# Mutating a nanobody against RNA 2',3'-cyclic phosphodiesterase

The target was RNA 2',3'-cyclic phosphodiesterase from Bacillota.

Target sequence: MRLFVAVTFTESIKTAVYEVEERLRQYCNGGTFTNRENLHLTVVFIGETNRIEEVKQAMNGAVSKIAAEPFLITINGLGKFRRNEGDIYWMGIEKQEVLWKLQKALVKELKEAGFYDIDDREYKPHLTLGRRVRVKNDFHEKEFAKDIPSLKMEVGKISLMKSERVNGKLVYTEIYHTIIHC

Starting nanobody (both chains are numbered sequentially): QVQLQESGGGLVQAGGSLRLSCAASGGTSDIFLMAWFRQAPGKAREFAAGIGRGGTMKDYEDSVKGRFTISRDNAKNTMYLQMNSLKPEDTAVYYCAAVEDPYPPNIDDYDDFEYWGKGTQVTVSS

The two are predicted to dock like this:
Amino acid sequence: MRLFVAVTFTESIKTAVYEVEERLRQYCNGGTFTNRENLHLTVVFIGETNRIEEVKQAMNGAVSKIAAEPFLITINGLGKFRRNEGDIYWMGIEKQEVLWKLQKALVKELKEAGFYDIDDREYKPHLTLGRRVRVKNDFHEKEFAKDIPSLKMEVGKISLMKSERVNGKLVYTEIYHTIIHC
Amino acid sequence: QVQLQESGGGLVQAGGSLRLSCAASGGTSDIFLMAWFRQAPGKAREFAAGIGRGGTMKDYEDSVKGRFTISRDNAKNTMYLQMNSLKPEDTAVYYCAAVEDPYPPNIDDYDDFEYWGKGTQVTVSS
């Protein structure tokens, strides 16, 4: 299975983010935009593995060590990663100490479990809106960003996601989650 | 400014073998994912195989599983694709791709790849 660990969003957050995505789309000559149901925040990319139970235990271990209670994240802003074939556009996550510590703890648990391909570089959380994006000449990024709402969401779990293509479409399915308890 | 250079393409008879190489130069050695994509005449560019920087996470498109083996030598910044039991449908331009930035949710999504080679032609005659 191709796996990653993510924070999933409430329906109201997905709706608000998807409105930003649809508005961005109006300024674009091209791109592949994230399906509403696939909107997420990646915590750790794992890749292809059959060691599902070890991943679950790493998730449980990381949450138990770091996240004593649910915490708030703030989603806002617009950023991009530059690419030759068109840019990746995303919404940012404000610095949140628990989220960053949780990501580092999960990376550590997975590496100790023998997942040697895990990225241990600085965490740069982002909510991808579109890939291969080419903007029109009349797009002004700073003016666009002024109307992006600041969204707050409680993180009460992290989810183990399976990534697969079903009839050519990218589908993310939650196969497990770890609850953050008071 | 990472540059990717493919080599090892050519003409081969069905059932034969080829080994492709992709050398990375001119940039950081901190490439996170590398992959081979291929484009057959009149078709979209499609994932063939991918490998993580630790060399242990490997993924293959279903039609090449068991015939193709991806590997990586980080000391040389080089990725390899050993192609065995080649079929006429394997005829394509093969592209090396790489990404440094750590956040693709999928190794097979060409939209997440930052750097691309110019490609090498593989032709499998019947």
């Amino acid at each position: 299975m191709r796996l990653f660990v993510a924070v999933t969003f409430t329906e109201s957050i997905k709706t608000a983010v998807y409105e930003v995505e649809e508005r961005l789309r109006q300024y674009c000559n091209g791109g592949t935009f994230t399906n509403r149901e696939n909107l997420h925040l990646t915590v750790v990319f794992i890749g292809e593995t059959n060691r599902i139970e070890e991943v679950k235990q790493a998730m449980n271990g990381a949450v138990s060590k770091i996240a004593a209670e649910p915490f708030l994240i703030t989603i806002n802003g617009l950023g991009k990663f530059r690419r030759n074939e068109g840019d990746i556009y995303w919404m940012g996550i404000e610095k949140q100490e628990v989220l960053w510590k949780l990501q580092k703890a999960l990376v550590k648990e997975l590496k100790e479990a023998g997942f040697y391909d895990i990225d241990d570089r600085e965490y740069k959380p982002h909510l991808t809106l579109g890939r291969r994006v080419r903007v029109k000449n009349d797009f002004h990024e700073k003016e666009f960003a002024k109307d992006i709402p600041s969204l707050k969401m409680e993180v009460g779990k992290i989810s183990l996601m399976k990534s697969e293509r079903v009839n050519g479409k990218l589908v993310y399915t939650e196969i497990y989650h770890t609850i953050i308890h008071c | 400014q990472v540059q990717l250079q493919e080599s090892g393409g050519g003409l081969v008879q069905a059932g034969g073998s080829l080994r492709l190489s992709c050398a990375a130069s001119g940039g950081t050695s901190d490439i996170f994912l590398m992959a081979w994509f291929r484009q057959a005449p009149g078709k979209a560019r499609e994932f063939a195989a991918g490998i993580g920087r630790g060399g242990t996470m490997k993924d293959y498109e279903d039609s090449v599983k068991g015939r193709f083996t991806i590997s990586r030598d980080n000391a040389k910044n080089t990725m390899y694709l050993q192609m065995n039991s080649l079929k006429p449908e394997d005829t394509a331009v093969y592209y090396c791709a790489a990404v440094e930035d750590p956040y693709p949710p999928n190794i097979d999504d060409y939209d997440d790849f930052e750097y691309w080679g110019k490609g090498t032609q593989v032709t499998v005659s019947s």

Every structure and outcome here was computed, and none comes from a binding experiment.

## CDR1 and the base of CDR3

The first variant was Asp30Gly + Glu114Asp. In CDR1, Asp30 hydrogen-bonded through its backbone to target Arg121, while Glu114 in CDR3 formed a salt bridge with target Arg83. Edited this way, the nanobody was predicted to bind more strongly, and it became the current lead. Both interactions survived, since a backbone bond needs no side chain and aspartate keeps glutamate's charge. The contacts did not explain the gain.

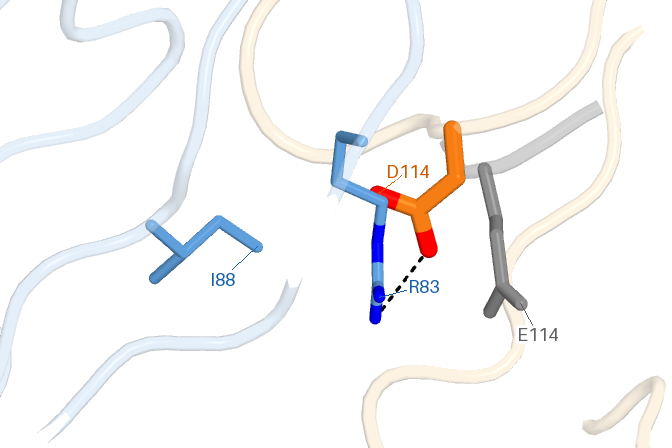
Glu114Asp beside target Arg83 and Ile88, with the old side chain gray, the new one orange and target residues blue. In every panel, a dashed line is a polar contact in that particular model; the text goes by what most predictions agree on, which may be fewer bonds.

## The middle of CDR3 and its surroundings

Asp59Asn + Pro105Thr altered a CDR2 aspartate that paired with target Arg2, close to the like-charged Glu48, and a CDR3 proline resting on target Phe4 and Tyr172. Given these mutations, the model expected greatly diminished binding. Both new residues only grazed the target, and binder Ile107 and Asp108 stopped packing against Arg2. Losing the salt bridge was a plausible cause, though neither mutation was tested alone.

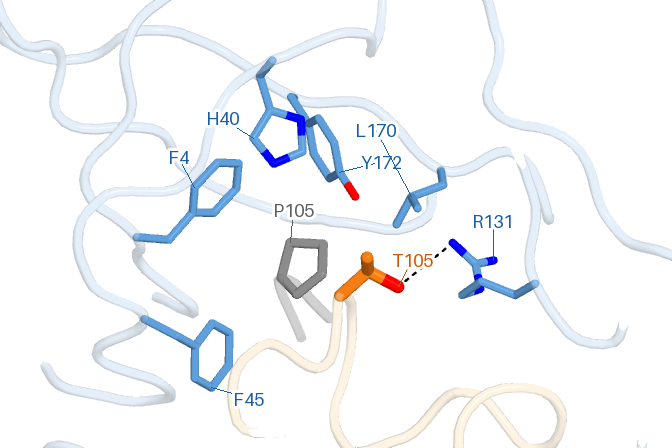
Pro105Thr with target Phe4, His40, Phe45, Arg131, Leu170 and Tyr172.

Pro102Tyr replaced a CDR3 proline that lightly brushed target Asp119 and Arg121. It yielded a binder predicted to grip less firmly than the current lead. The tyrosine found little to touch, and binder Asp108 lost its salt bridge with target Arg165. The proline may have mattered for shaping the loop.

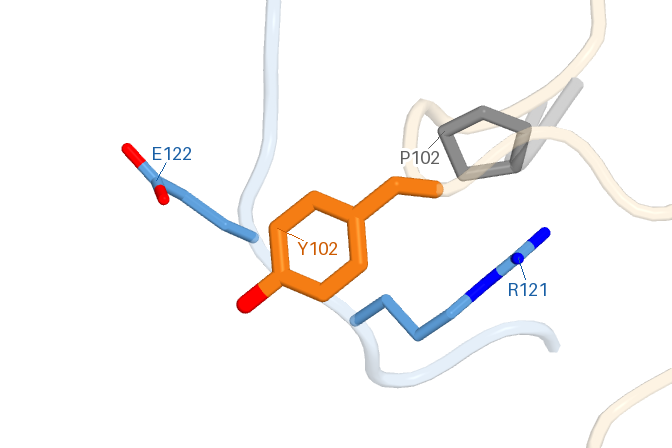
Pro102Tyr near target Arg121 and Glu122, with the old binder laid onto the new pose.

Tyr103Asn + Pro105Thr changed the tyrosine lying against target His126 and the proline on Phe4 and Tyr172. This variant was predicted to bind more strongly and became the current lead. Asn103 hydrogen-bonded to His126 and the backbone of target Lys124, while Thr105 made only light contacts. Binder Asp101 also gained packing on target Phe81 and a salt bridge with Arg83. A small amide probably suited this polar spot, although credit belonged to the pair. Thr105's presence here also pointed suspicion for the earlier loss toward Asp59Asn.

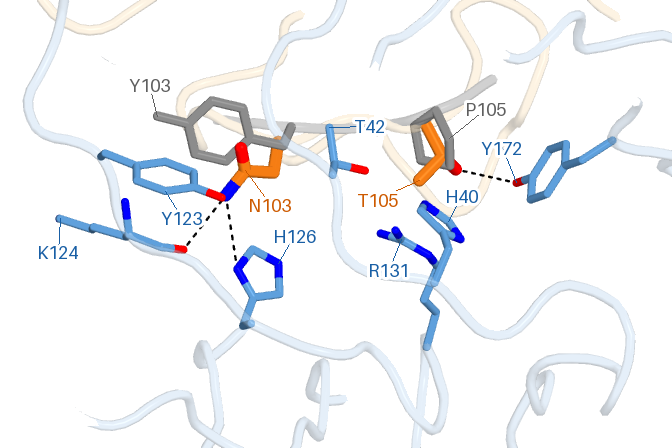
Tyr103Asn + Pro105Thr among target His40, Thr42, Tyr123, Lys124, His126, Arg131 and Tyr172.

Ile107Val shortened a CDR3 side chain that just reached target Arg2 and Phe45. The model expected diminished binding. Valine kept no lasting contact, and binder Leu33 came off Phe45, a change accompanied by a new salt bridge between binder Arg45 and target Glu85. Isoleucine's extra carbon may have helped seat the loop.

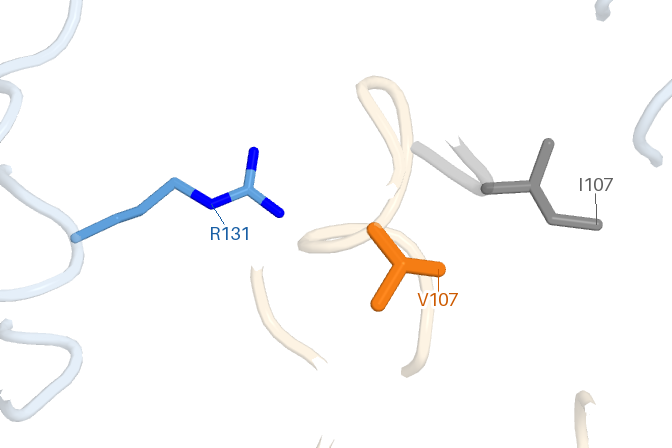
Ile107Val near target Arg131, with the old binder laid onto the new pose.

## CDR2 and the charged contacts of CDR3

Leu33Met + Gly52Ser involved the CDR1 leucine on target Phe45 and a CDR2 glycine that skimmed target Asp117. The resulting binder was predicted to grip far less firmly than the current lead. No reliable pose emerged, leaving it open whether the flexible methionine or a side chain at position 52 was responsible.

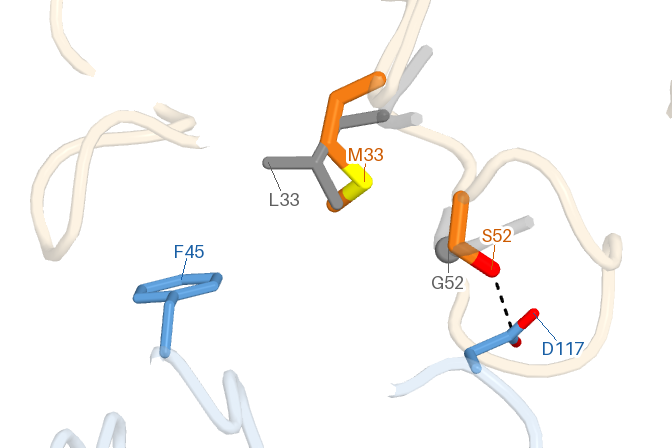
Leu33Met + Gly52Ser with target Phe45 and Asp117.

Asp111Lys + Asp114Pro replaced CDR3 aspartates that formed salt bridges with target Arg132 and Arg83, respectively; Asp111 also hydrogen-bonded to target Thr32. With these mutations, the nanobody was predicted to bind much less strongly, and the model could not place it with confidence. Lysine would bring positive charge toward arginines, while proline would remove an acid and constrain the backbone, so either could have contributed.

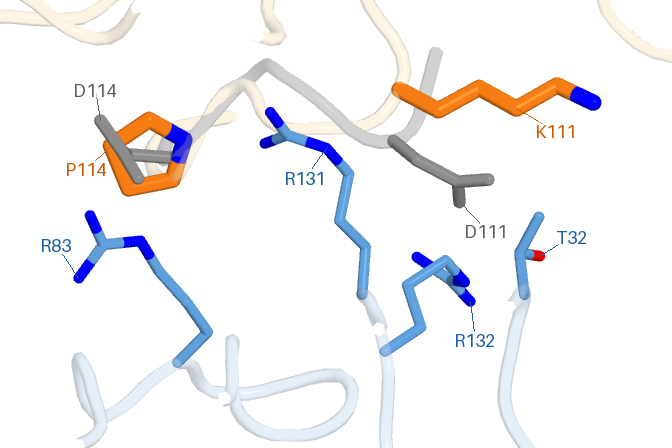
Asp111Lys + Asp114Pro by target Thr32, Arg83, Arg131 and Arg132, with the variant laid onto the earlier design's pose.

Met57Ile changed a CDR2 residue that lay along target Gly47, Glu48 and Asp117, bonding to the last through its backbone. Here the model expected sharply diminished binding. The pose became uncertain, so new contacts could not be read. Isoleucine branches next to the backbone and may not have fitted where the slender methionine did.

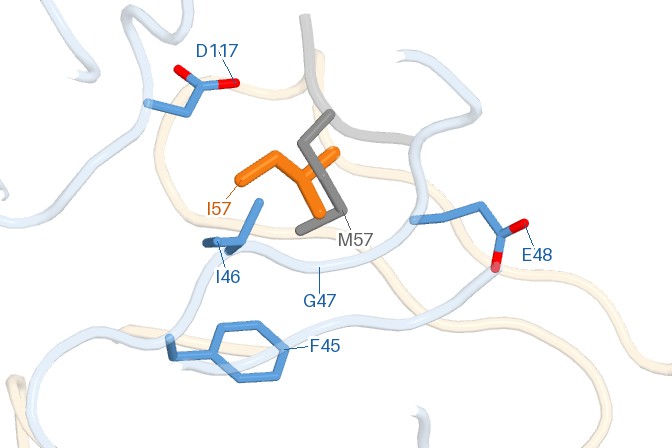
Met57Ile with target Phe45, Ile46, Gly47, Glu48 and Asp117.

Gly55Met added a side chain to a CDR2 residue whose backbone hydrogen-bonded to target Asp117. It gave a binder with a weaker predicted grip than the current lead. The bond persisted and binder Thr56 reached target Tyr116, but Asp101 in CDR3 lost hold of target Phe81 and Arg83. The methionine gained no packing itself and may have nudged the binder out of position.

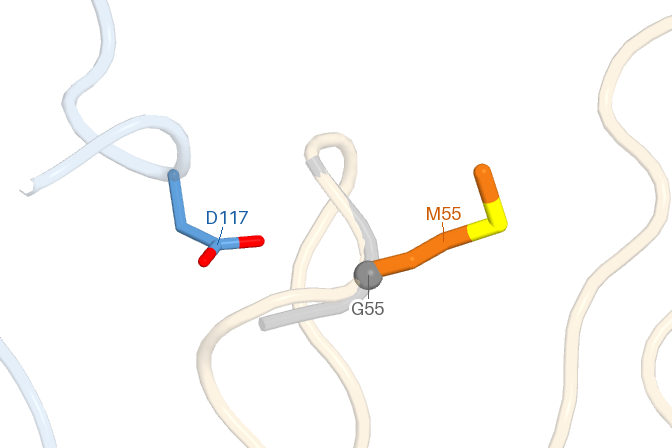
Gly55Met beside target Asp117.

Gly54Gln + Asp59Pro altered another glycine bonded to target Asp117, along with the aspartate paired with Arg2. This variant was predicted to bind far less strongly. Gln54 kept the backbone bond and packed against target Tyr116, whereas Pro59 touched Glu48 but had no salt bridge. Both variants lacking Asp59 had fared badly, suggesting that its charge mattered, though each carried a second mutation.

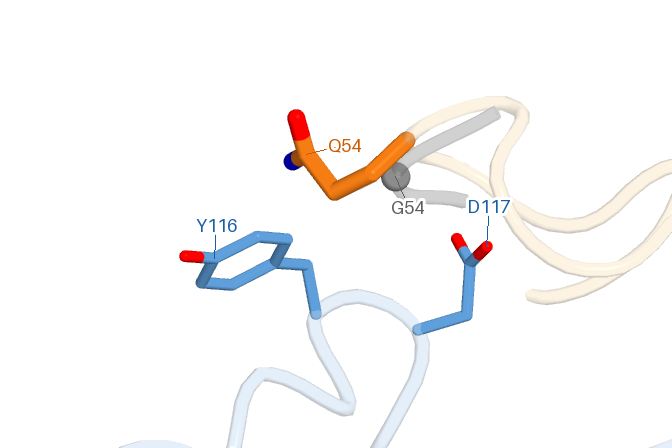
Gly54Gln beside target Tyr116 and Asp117.

Gly52Leu + Asp108Asn changed the glycine skimming target Asp117 and a CDR3 aspartate that bridged target Arg2 and Arg165. The model expected greatly diminished binding. Leu52 pressed against target Phe45 and Asp117, while binder Leu33 left Phe45 and binder Arg53 lost its backbone bond to Asp117. Asn108 hydrogen-bonded to Arg2 but could form no salt bridge. Crowding and lost charge were both plausible causes.

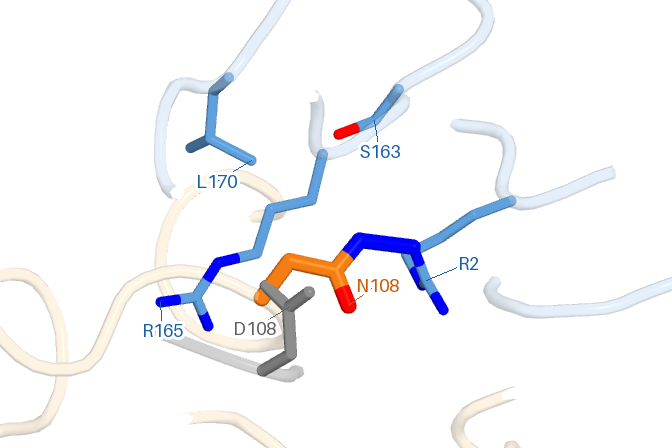
Asp108Asn with target Arg2, Ser163, Arg165 and Leu170.

## The Phe45 patch and the polar contacts around it

Pro104Ile replaced a CDR3 proline packed against target Phe45. It yielded a binder predicted to grip more firmly, which became the current lead. Isoleucine stayed on Phe45. Binder Glu100 took over the Arg83 salt bridge from Asp101, which now packed against target Ile88 and hydrogen-bonded to His126. Releasing proline's backbone constraint may have let the loop settle while preserving a hydrophobic contact.

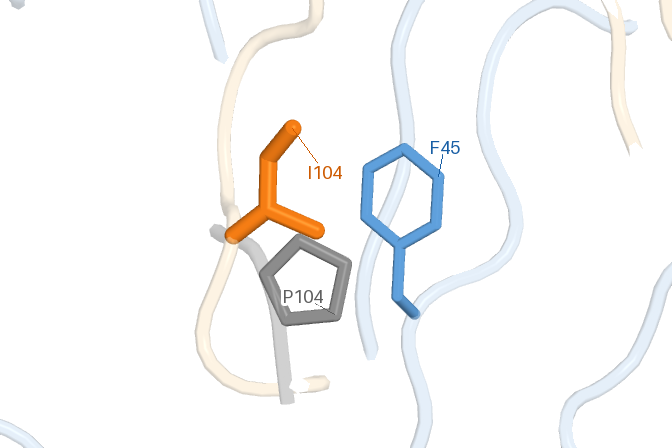
Pro104Ile beside target Phe45.

Thr56Leu + Ile107Val changed a CDR2 threonine, bonded to target Asp117 through both backbone and side chain, and the isoleucine now resting on Arg2. So edited, the nanobody was predicted to bind less strongly. Leu56 exchanged the side-chain bond for packing on target Tyr116, and Val107 still touched Arg2. Valine had already been unfavorable alone, so it could have accounted for the loss.

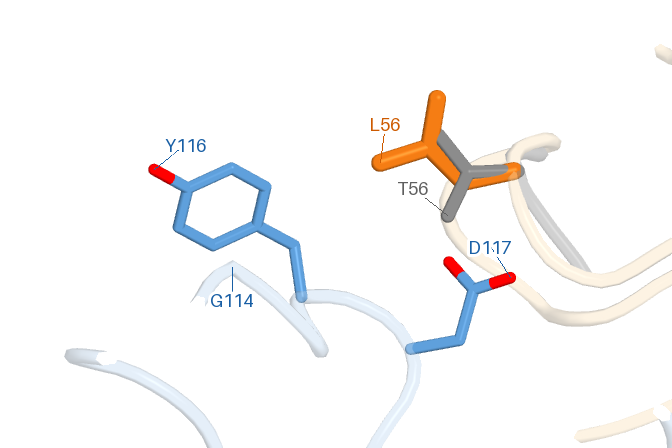
Thr56Leu with target Gly114, Tyr116 and Asp117.

Phe32Ala removed a CDR1 ring that packed against target Phe45 and Asp119. Given this mutation, the model expected diminished binding. Alanine only brushed Asp119 and Arg121, and binder Asn103 lost a hydrogen bond to target Thr128. A methyl group was probably too small to replace the aromatic packing.

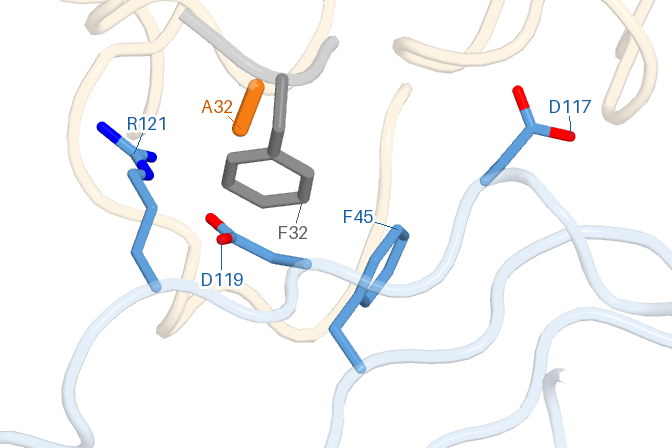
Phe32Ala with target Phe45, Asp117, Asp119 and Arg121.

Leu33Trp + Asp112Val altered the leucine on target Phe45 and a CDR3 aspartate paired with target Arg131. The predicted grip was far weaker than the current lead's. Trp33 reached Phe45, but binder Phe32 no longer did, as though the larger ring had displaced it. Val112 touched Arg131 without a salt bridge, and binder Glu100 lost its pairing with Arg83.

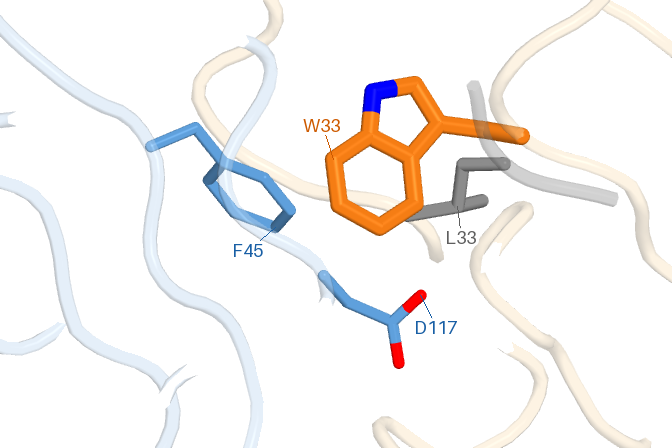
Leu33Trp with target Phe45 and Asp117.

Thr56Leu + Asp112Val combined replacements of the threonine bonded to target Asp117 and the aspartate paired with Arg131. This variant was predicted to bind about as strongly as the current lead, which was retained. Leu56 again packed against target Tyr116 and Val112 against Arg131, perhaps offsetting the lost polar bonds. By inference, Val107 and Trp33 were the likelier liabilities in the earlier pairings.

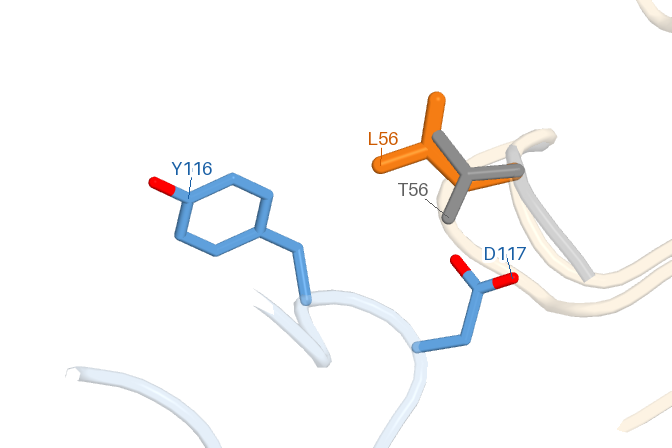
Thr56Leu beside target Tyr116 and Asp117.

Ile104Leu + Asp111Trp changed the isoleucine on target Phe45 and the aspartate engaging target Thr32 and Arg132. The model expected much diminished binding. The pose shifted: Leu104 moved to target Phe81, Trp111 hardly reached Arg132, and binder Leu33 left Phe45. A bulky ring at a polar site may have caused the move, though the leucine could also have played a part.

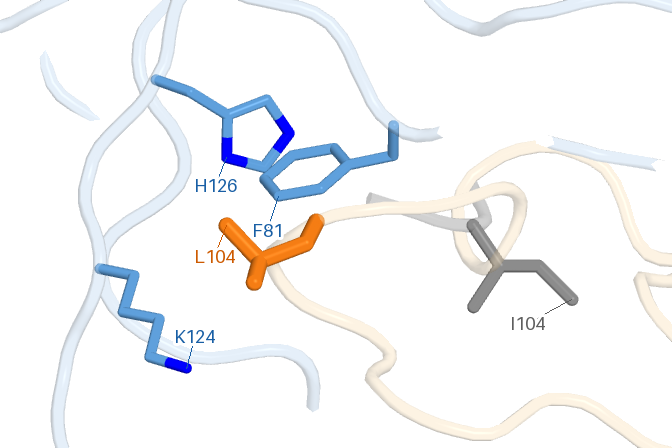
Ile104Leu with target Phe81, Lys124 and His126, with the old binder laid onto the new pose.

Asp111Asn + Asp114Glu altered the aspartates paired with target Arg132 and Arg83. It yielded a binder predicted to grip about as firmly as the current lead, which stayed in place. Asn111 lost the salt bridge but kept the hydrogen bond to target Thr32, while Glu114 held Arg83 and touched Ile88. Small size and polarity may therefore have mattered more than negative charge at position 111.

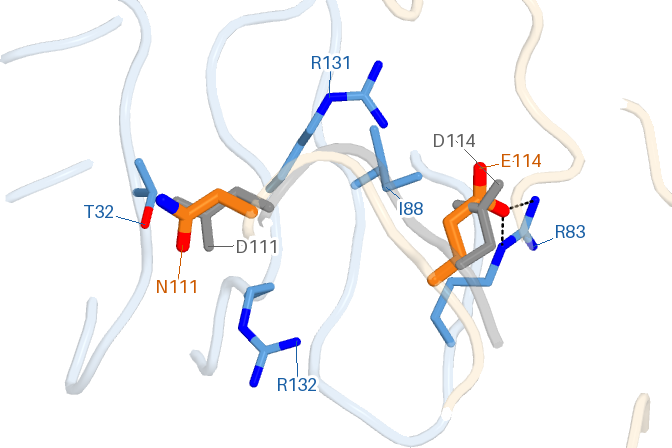
Asp111Asn + Asp114Glu with target Thr32, Arg83, Ile88, Arg131 and Arg132.

## The interface as a whole

The best design carried Asp30Gly, Tyr103Asn, Pro104Ile, Pro105Thr and Glu114Asp. It was predicted to bind far more strongly than the starting nanobody, with a confidently modelled interface.

Its sequence: QVQLQESGGGLVQAGGSLRLSCAASGGTSGIFLMAWFRQAPGKAREFAAGIGRGGTMKDYEDSVKGRFTISRDNAKNTMYLQMNSLKPEDTAVYYCAAVEDPNITNIDDYDDFDYWGKGTQVTVSS

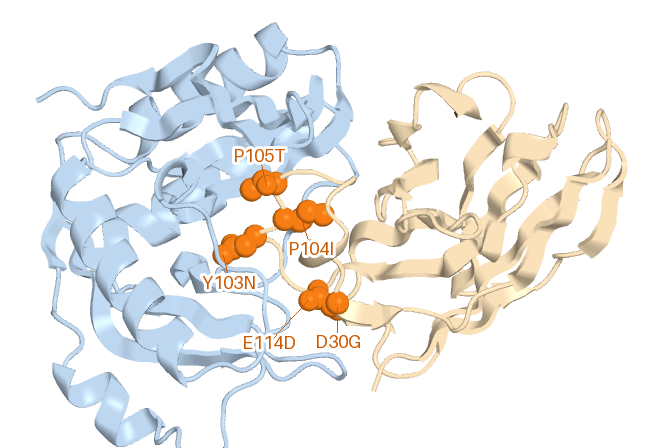
The final complex, with the target pale blue, the binder pale orange and side chains that differ from the start shown as orange spheres.

The predictions favored covering target Phe45 with the hydrophobic binder residues Phe32, Leu33 and Ile104. Nearby in CDR3, they favored small polar side chains: in the final model, Asn103 hydrogen-bonded to target His126 and Thr128, Thr105 to Tyr172, and Asn106 to Arg2 and Ser163. In CDR2, the backbone of residues 53 to 57 held target Asp117, and the preferred designs kept glycines at 52, 54 and 55 and an unbranched methionine at 57.

The target's arginines were best met with acids, especially binder Asp59 at Arg2, Asp108 at Arg2 and Arg165, and either aspartate or glutamate at 114 facing Arg83. Positions 111 and 112 seemed more forgiving, as asparagine and valine, respectively, appeared in variants with little predicted change.

The clearest mutations to avoid, because each was tested alone, were shrinking Phe32 or Ile107, swapping Pro102 for tyrosine, placing methionine at 55 and introducing isoleucine at 57. On the less certain evidence of paired mutations, the predictions also disfavored removing the charge at 59 or 108, adding a side chain at 52, and putting tryptophan at 33 or lysine or tryptophan at 111.